Designing a minibinder against RuvA

Our target is the Holliday junction branch migration complex subunit RuvA, from the Terrabacteria group.

Target sequence: MIAYIKGELAEVNENGIVVESNMTGYAISVPSSVLSQLPAIGEQIKIHTYLHVREDAMLLYGFLTKEDLAIFKLLIMVNGIGPKAALGILSAISPDELRFAILSDDTKTISKAPGIGAKTASKLILELKDKVRMEDAFEIRLKHAEEAMHESKKEAQASIQNDAAAALVALGYSSTEALKAVRQVEITENTDVEDVLKKALKHISLF

Starting binder: GGGLSIGEAQVSAVLRDIIALVSNGKRNTKEIKRILDLIEERFPDDDDDSEWYRELRRLRRRLDDDEDDDDDRRRRRRRAA

Predicted starting complex, target first:
């Protein structure tokens, strides 16, 4: 089994990606929602995979997290839902939305997926209801919320750093000196631009 | 301040989903209370005035009220049987 592929993101297509690892390019089918979350071409990526083997093909399906791969594997266990249909569902509905729809018996949300009617949505919910745990689903949601808050704090921190660096440049330092000094300063919730500027000047002023 | 950060918006969305499950007659109050405890544990830095924290407190009160109502229903069923 191929659990994941770690390498350089070489190509992004409508139907998937190519990840280059050890001189080999792996073609991996992904839902369209993954395409919007990819890093720039040329950057390192780790993609969690499911290898689907048929008599005439070996196909890789890929997801950015183990949790998203796990929900894909649950979908393909449902009679009448194959890997292509499961990608379609996950392109129309996020994994978090899908877990909640199963927990709340929400056939309307699942029916938003192309080719998935109310009957198929009801069957999906019935078959997966006992396999999706409420605590696990919300724990994943909270992990995403923590990551979003961390990213928001990181953006606020970067804004403070940029403003402090601009102030140092206005005082006559080079952009390189300013950025280097500002990046050395620890930023907390109570840290503002003036605090960063004062501390960065100490780093520059030391011989 | 005014607007919600992206992280605060995600926590508020989680709380709204939990409220929807409670409204649909989901009965595992202990499991829901454990999830609320986890939220408070992972997001402890609020000044107690954030919108999501106030909503969480309101939800705890609703869960306590719903438990009282459920106990009353069980007692009524026992009397009727």
């Amino acid at each position: 089994m191929i659990a994941y592929i770690k390498g350089e993101l070489a190509e992004v297509n409508e139907n998937g990606i190519v990840v280059e690892s050890n001189m080999t390019g792996y073609a991996i089918s992904v839902p369209s929602s993954v395409l919007s979350q990819l890093p720039a071409i040329g950057e390192q990526i780790k993609i969690h995979t499911y290898l689907h083997v048929r008599e005439d093909a070996m196909l890789l399906y890929g997801f950015l997290t183990k949790e998203d791969l796990a929900i894909f594997k649950l979908l393909i266990m449902v009679n009448g839902i194959g890997p292509k249909a499961a990608l379609g569902i996950l392109s129309a509905i996020s994994p978090d939305e899908l877990r909640f729809a199963i927990l709340s018996d929400d056939t309307k949300t699942i029916s938003k997926a192309p080719g998935i009617g109310a009957k198929t949505a009801s069957k999906l919910i019935l078959e997966l209801k006992d396999k999706v745990r409420m605590e696990d689903a919300f724990e994943i949601r909270l992990k995403h919320a923590e990551e979003a808050m961390h990213e928001s704090k990181k953006e606020a921190q970067a804004s403070i750093q940029n403003d402090a660096a601009a102030a140092l440049v206005a005082l006559g330092y080079s952009s390189t000196e300013a950025l280097k000094a500002v990046r050395q300063v620890e930023i907390t919730e109570n840290t503002d631009v003036e605090d960063v500027l004062k501390k960065a000047l100490k780093h520059i002023s030391l011989f | 301040g005014g607007g919600l950060s992206i992280g605060e918006a995600q926590v508020s969305a989680v709380l709204r989903d939990i409220i929807a499950l409670v409204s649909n007659g989901k009965r595992n109050t202990k499991e829901i209370k454990r999830i609320l405890d986890l939220i408070e544990e992972r997001f402890p830095d609020d000044d107690d005035d954030s919108e999501w924290y106030r909503e969480l407190r309101r939800l705890r009160r609703r869960l306590d009220d719903d438990e009282d109502d459920d106990d009353d229903r069980r007692r009524r069923r026992r009397r009727a049987a």

Nothing here comes from a binding experiment; every structure and every effect is a prediction.

(1) We begin with Val11→Phe, in the binder's first helix. Its predicted effect on affinity is strongly detrimental. The valine only grazes the target's Ala145, and with phenylalanine in its place, the binder has no reliable pose. A rigid aromatic ring may simply be too bulky here. The starting design remains the current lead.

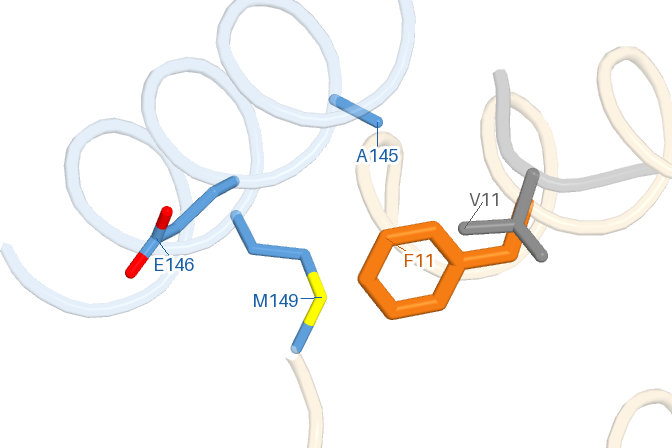
Val11→Phe beside the target's Ala145, Glu146 and Met149, with the old side chain gray, the new one orange and target residues blue. Here and below, any dashes link polar atoms that lie close in one sampled model; the text counts only contacts that most of the models share.

(2) Next come Glu8→Met, Leu21→Phe and Arg42→Glu, and binding is expected to fall sharply relative to the current lead. In the lead, Glu8 brushes the target's Met149, Leu21 nestles against Phe100, Ser104, Met134 and Phe138, and Arg42, in helix 2, forms salt bridges with Glu139 and Glu146. The mutant cannot be placed with confidence. Crowding at position 21 and charge repulsion at 42 are both plausible causes, and we cannot separate them.

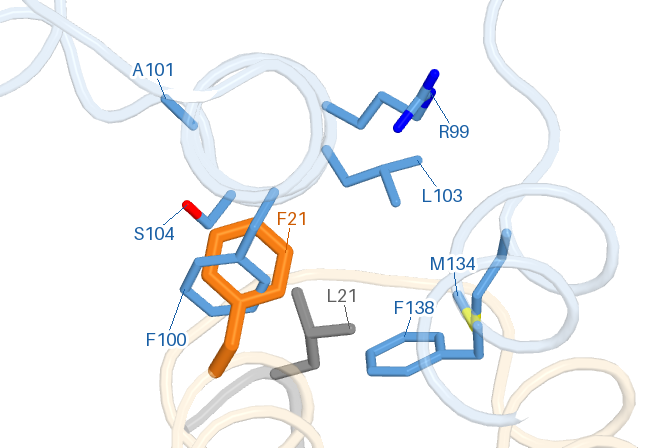
Leu21→Phe, laid onto the earlier design's pose, near the target's Phe100, Ser104, Met134 and Phe138.

(3) For binding to the target, the combination of Gln10→Met, Val14→Gln and Leu21→Val is predicted to be detrimental. All three sit in helix 1, where Gln10 rests on the target's Ala145 and Val14 on Phe138, Arg141 and Leu142. Again we get no trustworthy pose. Perhaps a polar amide suits those largely greasy surroundings poorly, or valine is too short to fill the space Leu21 leaves. We keep the starting design.

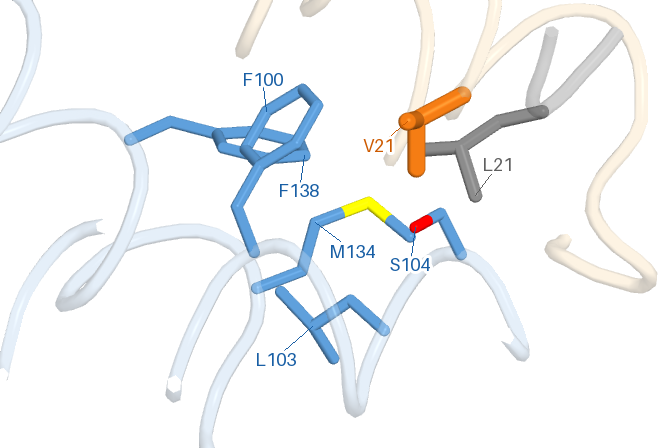
Leu21→Val with the target's Phe100, Leu103, Ser104, Met134 and Phe138.

(4) Set against the current lead, the mutant with Ile6→Arg and Val14→Ile has superior predicted binding. Position 6, early in helix 1, skims the target's Ala148 and Ser152 with either side chain. Ile14 keeps the valine's partners, Phe138, Arg141 and Leu142, and its extra carbon may fill that space more snugly, though neither mutation is tested alone. The binder's Glu8 also settles onto Met149 and its Phe43 onto Leu142, while its Glu31 stops packing against Glu135. We carry both mutations forward.

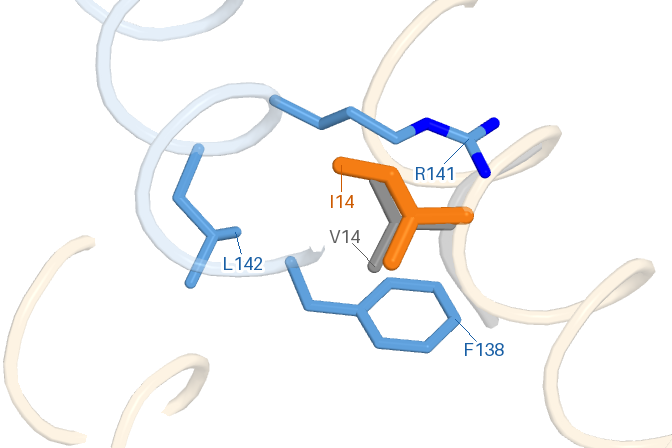
Val14→Ile with the target's Phe138, Arg141 and Leu142.

(5) Now take Asp17→Glu, whose expected effect on affinity is detrimental. Asp17, in helix 1, lies against the target's Phe100 and Phe138 and forms a salt bridge with Arg141. Glutamate keeps the bridge and Phe100 but loses Phe138, and a new bridge from the binder's Arg6 to Glu155 does not make up the difference. The charge is unchanged, so the shorter acid probably just fits better. Asp17 stays.

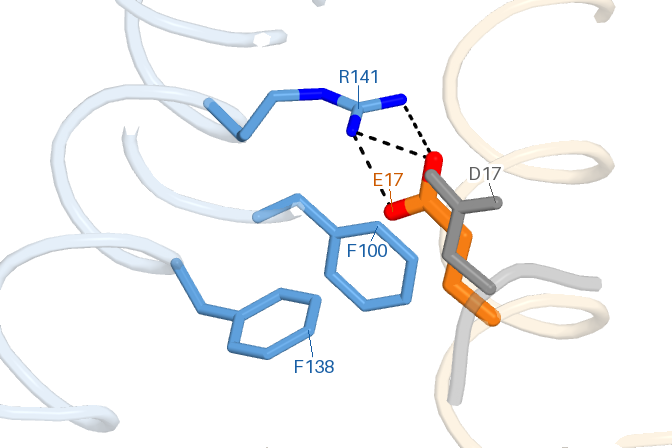
Asp17→Glu with the target's Phe100, Phe138 and Arg141.

(6) With Ile18→Leu, binding is expected to increase relative to the current lead. This helix 1 position presses on the target's Phe138 both before and after, and the only added contact is between the binder's Arg42 and Glu146. That explains little. Leucine branches farther from the backbone, so it may meet the ring more comfortably, and it generally favors a helix more than isoleucine does. This mutant becomes the current lead.

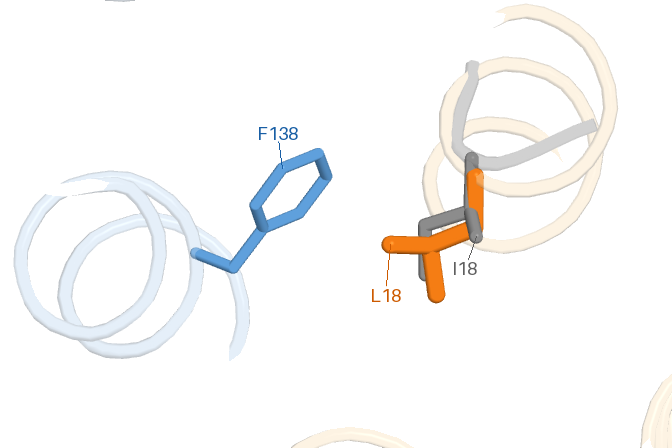
Ile18→Leu beside the target's Phe138.

(7) For binding, Ala81→Arg is predicted to be neutral. This is the binder's last residue, and neither side chain makes lasting contact with the target. Elsewhere, the binder's Asp46 comes near the target's like-charged Glu189, with no evident cost. The lead is unchanged.

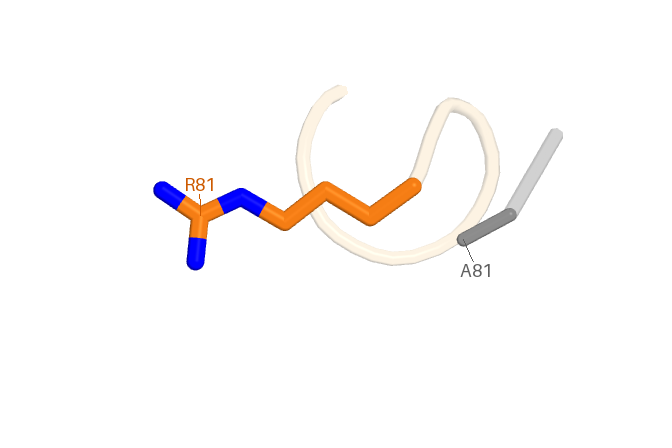
Ala81→Arg, with no target residue close enough to be drawn.

(8) We compare Leu38→Phe plus Arg42→Lys, both in helix 2, with the current lead, and the modelled binding is inferior. Leu38 sits against the target's Leu142, which the larger phenylalanine hardly reaches. Arg42 bridges to Glu139 and Glu146 and packs against the latter, whereas lysine keeps only the bridge to Glu146. Arginine's broad charged group may be better at spanning neighboring acids. The binder's Asp46 also approaches Glu189 again. Either mutation could be responsible, and we keep neither.

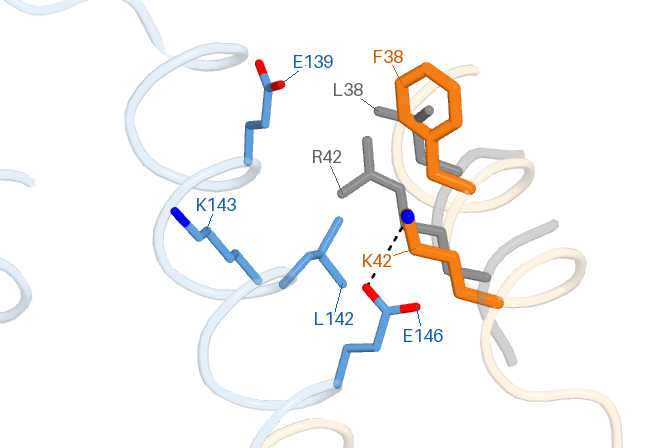
Arg42→Lys and Leu38→Phe with the target's Glu139, Leu142, Lys143 and Glu146.

(9) Here we have Asp17→Trp, Leu21→Ile and Phe43→Thr, and the predicted effect on affinity is severely detrimental. No dependable pose emerges, but we can see what is given up. Tryptophan cannot form Asp17's salt bridge with the target's Arg141, and isoleucine reshapes the side chain lying among Phe100, Met134 and Phe138. In the loop after helix 2, threonine removes a ring that covers Ala145, Glu146 and Met149. Any of these could matter, and the lead stands.

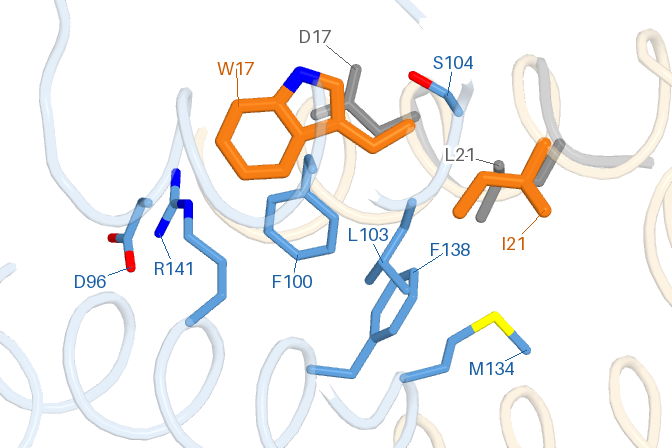
Leu21→Ile and Asp17→Trp near the target's Phe100, Met134, Phe138 and Arg141.

(10) With Ser5→Thr, Val11→Leu and Ala20→Tyr together, binding is expected to rise above that of the current lead. Just before helix 1, Ser5 only skirts the target's Met149 and Ser152, while threonine packs properly against Ser152. Leu11 turns a glancing contact with Ala145 into packing on both Ala145 and Met149. Tyr20 lies across Phe100 and Ser104, where alanine scarcely meets Phe100. Each appears to fill spare room, so we cannot credit just one. Recall the phenylalanine in mutant 1: position 11 seems to accept extra bulk when it is flexible and aliphatic. All three mutations go forward.

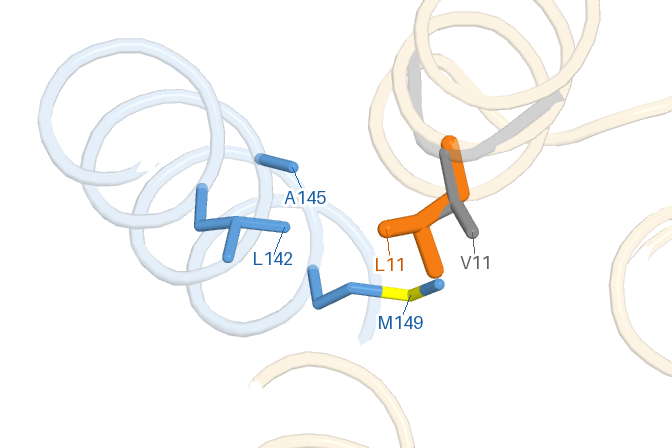
Val11→Leu with the target's Leu142, Ala145 and Met149.

(11) We return to Ala81→Arg on this new background, and for binding it is again predicted to be neutral. The end of the chain still has no steady partner on the target. The binder's Glu31 comes near the target's Glu135, but this meeting of like charges has no apparent effect. We keep the alanine.

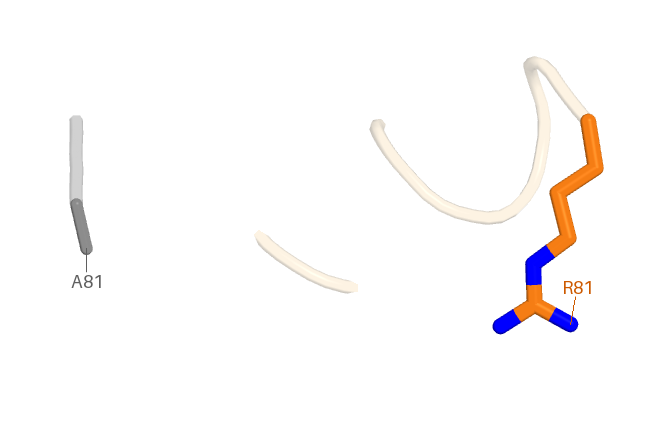
Ala81→Arg, with the old binder laid onto the new pose and no target residue near enough to be drawn.

(12) The Glu41→Arg mutant is indistinguishable from the current lead in predicted binding. Although position 41 is in helix 2, neither side chain engages the target, which is probably why reversing the charge matters so little. The binder's Arg42 gains a salt bridge with Glu146, and its Asn28 loses contact with Met134. The lead does not change.

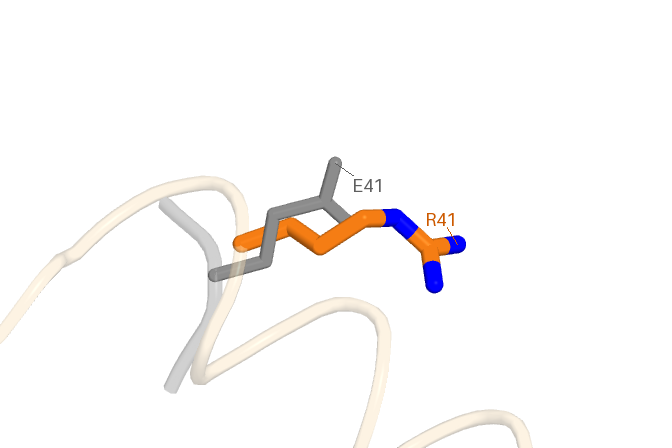
Glu41→Arg, with no target residue close enough to be drawn.

(13) For Ala13→Ser with Asn24→Glu, both in helix 1, no effect on affinity is expected. The serine donates or accepts a hydrogen bond at the target's Arg141, which alanine only brushes. Position 24 stays clear of the target either way, and the binder's Asn28 again slips off Met134. A new hydrogen bond need not pay, perhaps because water already serves these groups about as well. Neither mutation is kept.

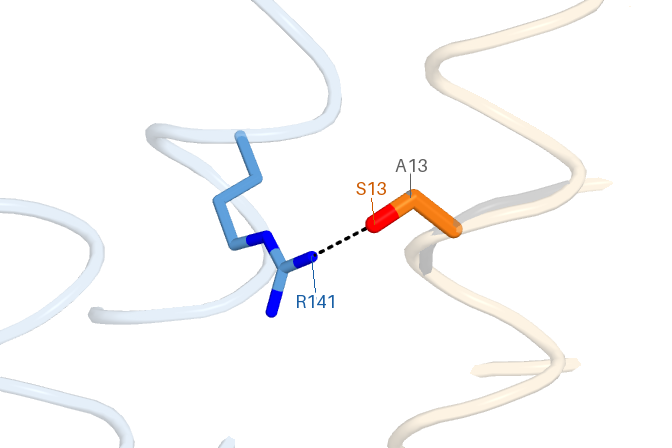
Ala13→Ser beside the target's Arg141.

(14) With Gln10→Asn and Glu31→Ile, we expect binding to decrease relative to the current lead. In the lead, Gln10 both packs against the target's Ala145 and hydrogen-bonds to its backbone. The shorter asparagine keeps the packing but loses the bond. In helix 2, Ile31 retains the contact with Met134 and adds Glu135, while the binder's Arg6 finds a salt bridge with Glu155. The lost backbone bond is a plausible cause, but so is placing a greasy side chain against an acid. We stay with the lead.

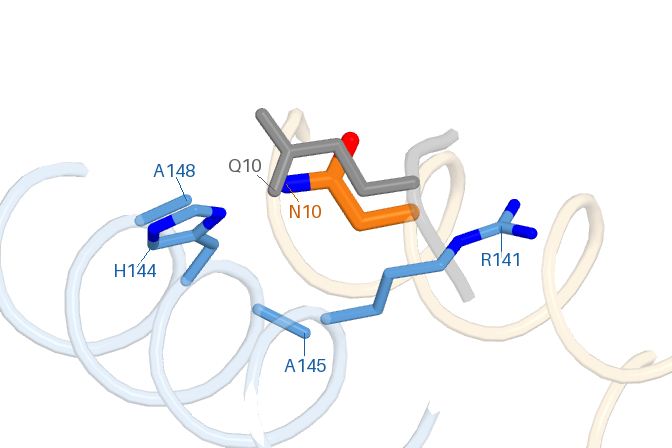
Gln10→Asn with the target's Arg141, His144, Ala145 and Ala148.

(15) For binding, the set of Glu8→Phe, Lys26→Met and Ile39→Tyr is predicted to be detrimental. The two new rings find no new partners: position 8 still lies on the target's Met149, and position 39 on Leu142. In the loop between helices 1 and 2, Lys26 has a salt bridge with the target's Asp105, which methionine trades for a faint touch on Met134. The binder's Glu31 also moves against Glu135, and its Arg42 bridges to Glu146. Losing the lysine's bridge is the most visible cost, though it is not isolated. We discard all three.

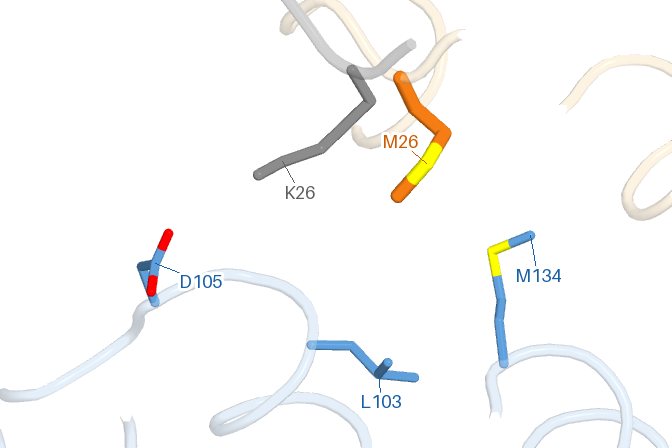
Lys26→Met with the target's Leu103, Asp105 and Met134.

(16) The mutant carrying Tyr20→Asp, Leu38→Arg and Asp45→Ser cannot be told apart from the current lead in modelled binding. Asp20 gives up the tyrosine's packing on the target's Phe100 and Ser104, leaving only a light touch on Phe100. Meanwhile Arg38 forms salt bridges with Glu135 and Glu139, where leucine merely grazes Glu135 and Leu142. Loop position 45 stays out of contact, and the binder's Glu31 again leans on Glu135. A gain may be cancelling a loss, or both may be small. The lead is retained.

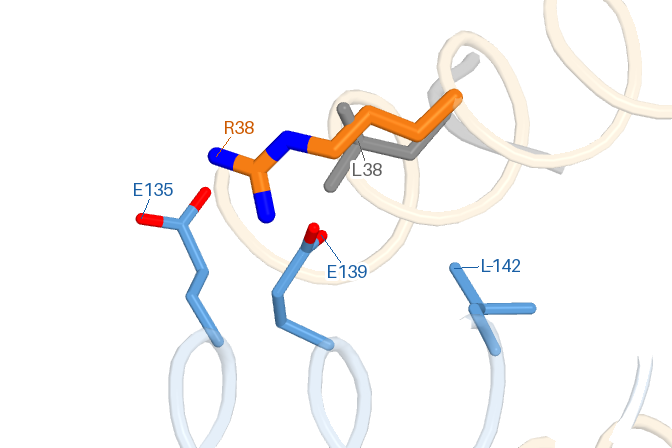
Leu38→Arg with the target's Glu135, Glu139 and Leu142.

(17) Now Ala13→Ser is paired with Arg76→Lys, and no effect on affinity is expected. Ser13 again hydrogen-bonds to the target's Arg141, while position 76, in helix 3, has no stable contact with either side chain. The binder's Glu31 sits against Glu135, and its Arg42 bridges to Glu146. Together with mutant 13, this suggests that the serine's bond adds little. We keep the current lead.

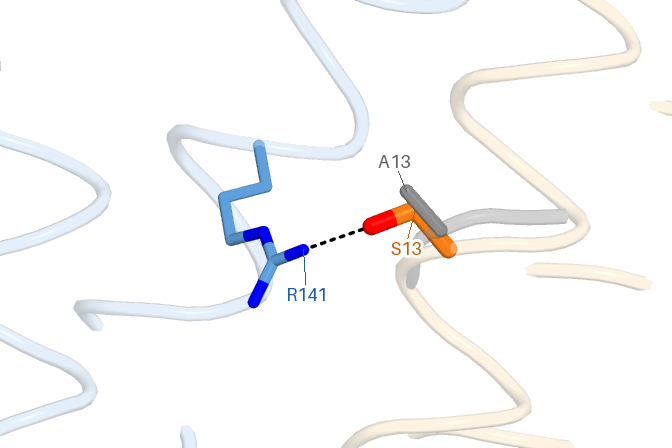
Ala13→Ser next to the target's Arg141.

That leaves mutant 10 as our best design, carrying Ser5→Thr, Ile6→Arg, Val11→Leu, Val14→Ile, Ile18→Leu and Ala20→Tyr. It is predicted to bind far better than the starting design, and its interface is modelled with confidence.

Final binder: GGGLTRGEAQLSAILRDLIYLVSNGKRNTKEIKRILDLIEERFPDDDDDSEWYRELRRLRRRLDDDEDDDDDRRRRRRRAA

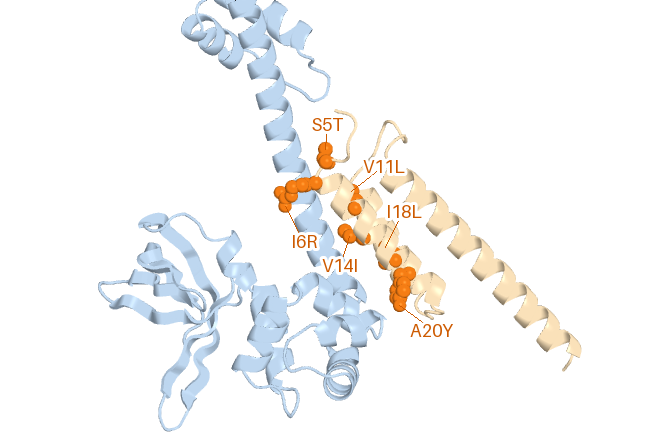
The whole final complex, with the target pale blue, the binder pale orange and the side chains that differ from the start shown as orange spheres.

So what does this target want? The predictions favor closely fitted aliphatic side chains over its Phe100, Met134, Phe138 and Leu142. The binder supplies Ile14, Leu18 and Leu21 from helix 1, and Ile35 and Ile39 from helix 2, with Tyr20 adding an aromatic ring at Phe100. Farther along, Leu11 and Phe43 cover the target's Ala145 and Met149, and Thr5 meets Ser152. Of the adopted mutations, only leucine at 18 shows its predicted benefit alone.

Around that packing, the predictions favor polar side chains with suitable charge and reach. That means a short acid at binder position 17 for the target's Arg141, and glutamine at 10 for the backbone of Ala145. It also means positive charges facing the target's acids: Lys26 for Asp105, Arg34 for Glu135 and Arg42 for Glu139.

The predictions argue against phenylalanine at binder position 11 and glutamate at 17. Replacing Leu21 or Arg42, shortening Gln10 and removing the charge of Lys26 also look risky, although each is seen only alongside other mutations. Little is expected from a serine at 13, or from changes at positions 24, 41, 45, 76 and 81, which do not engage the target.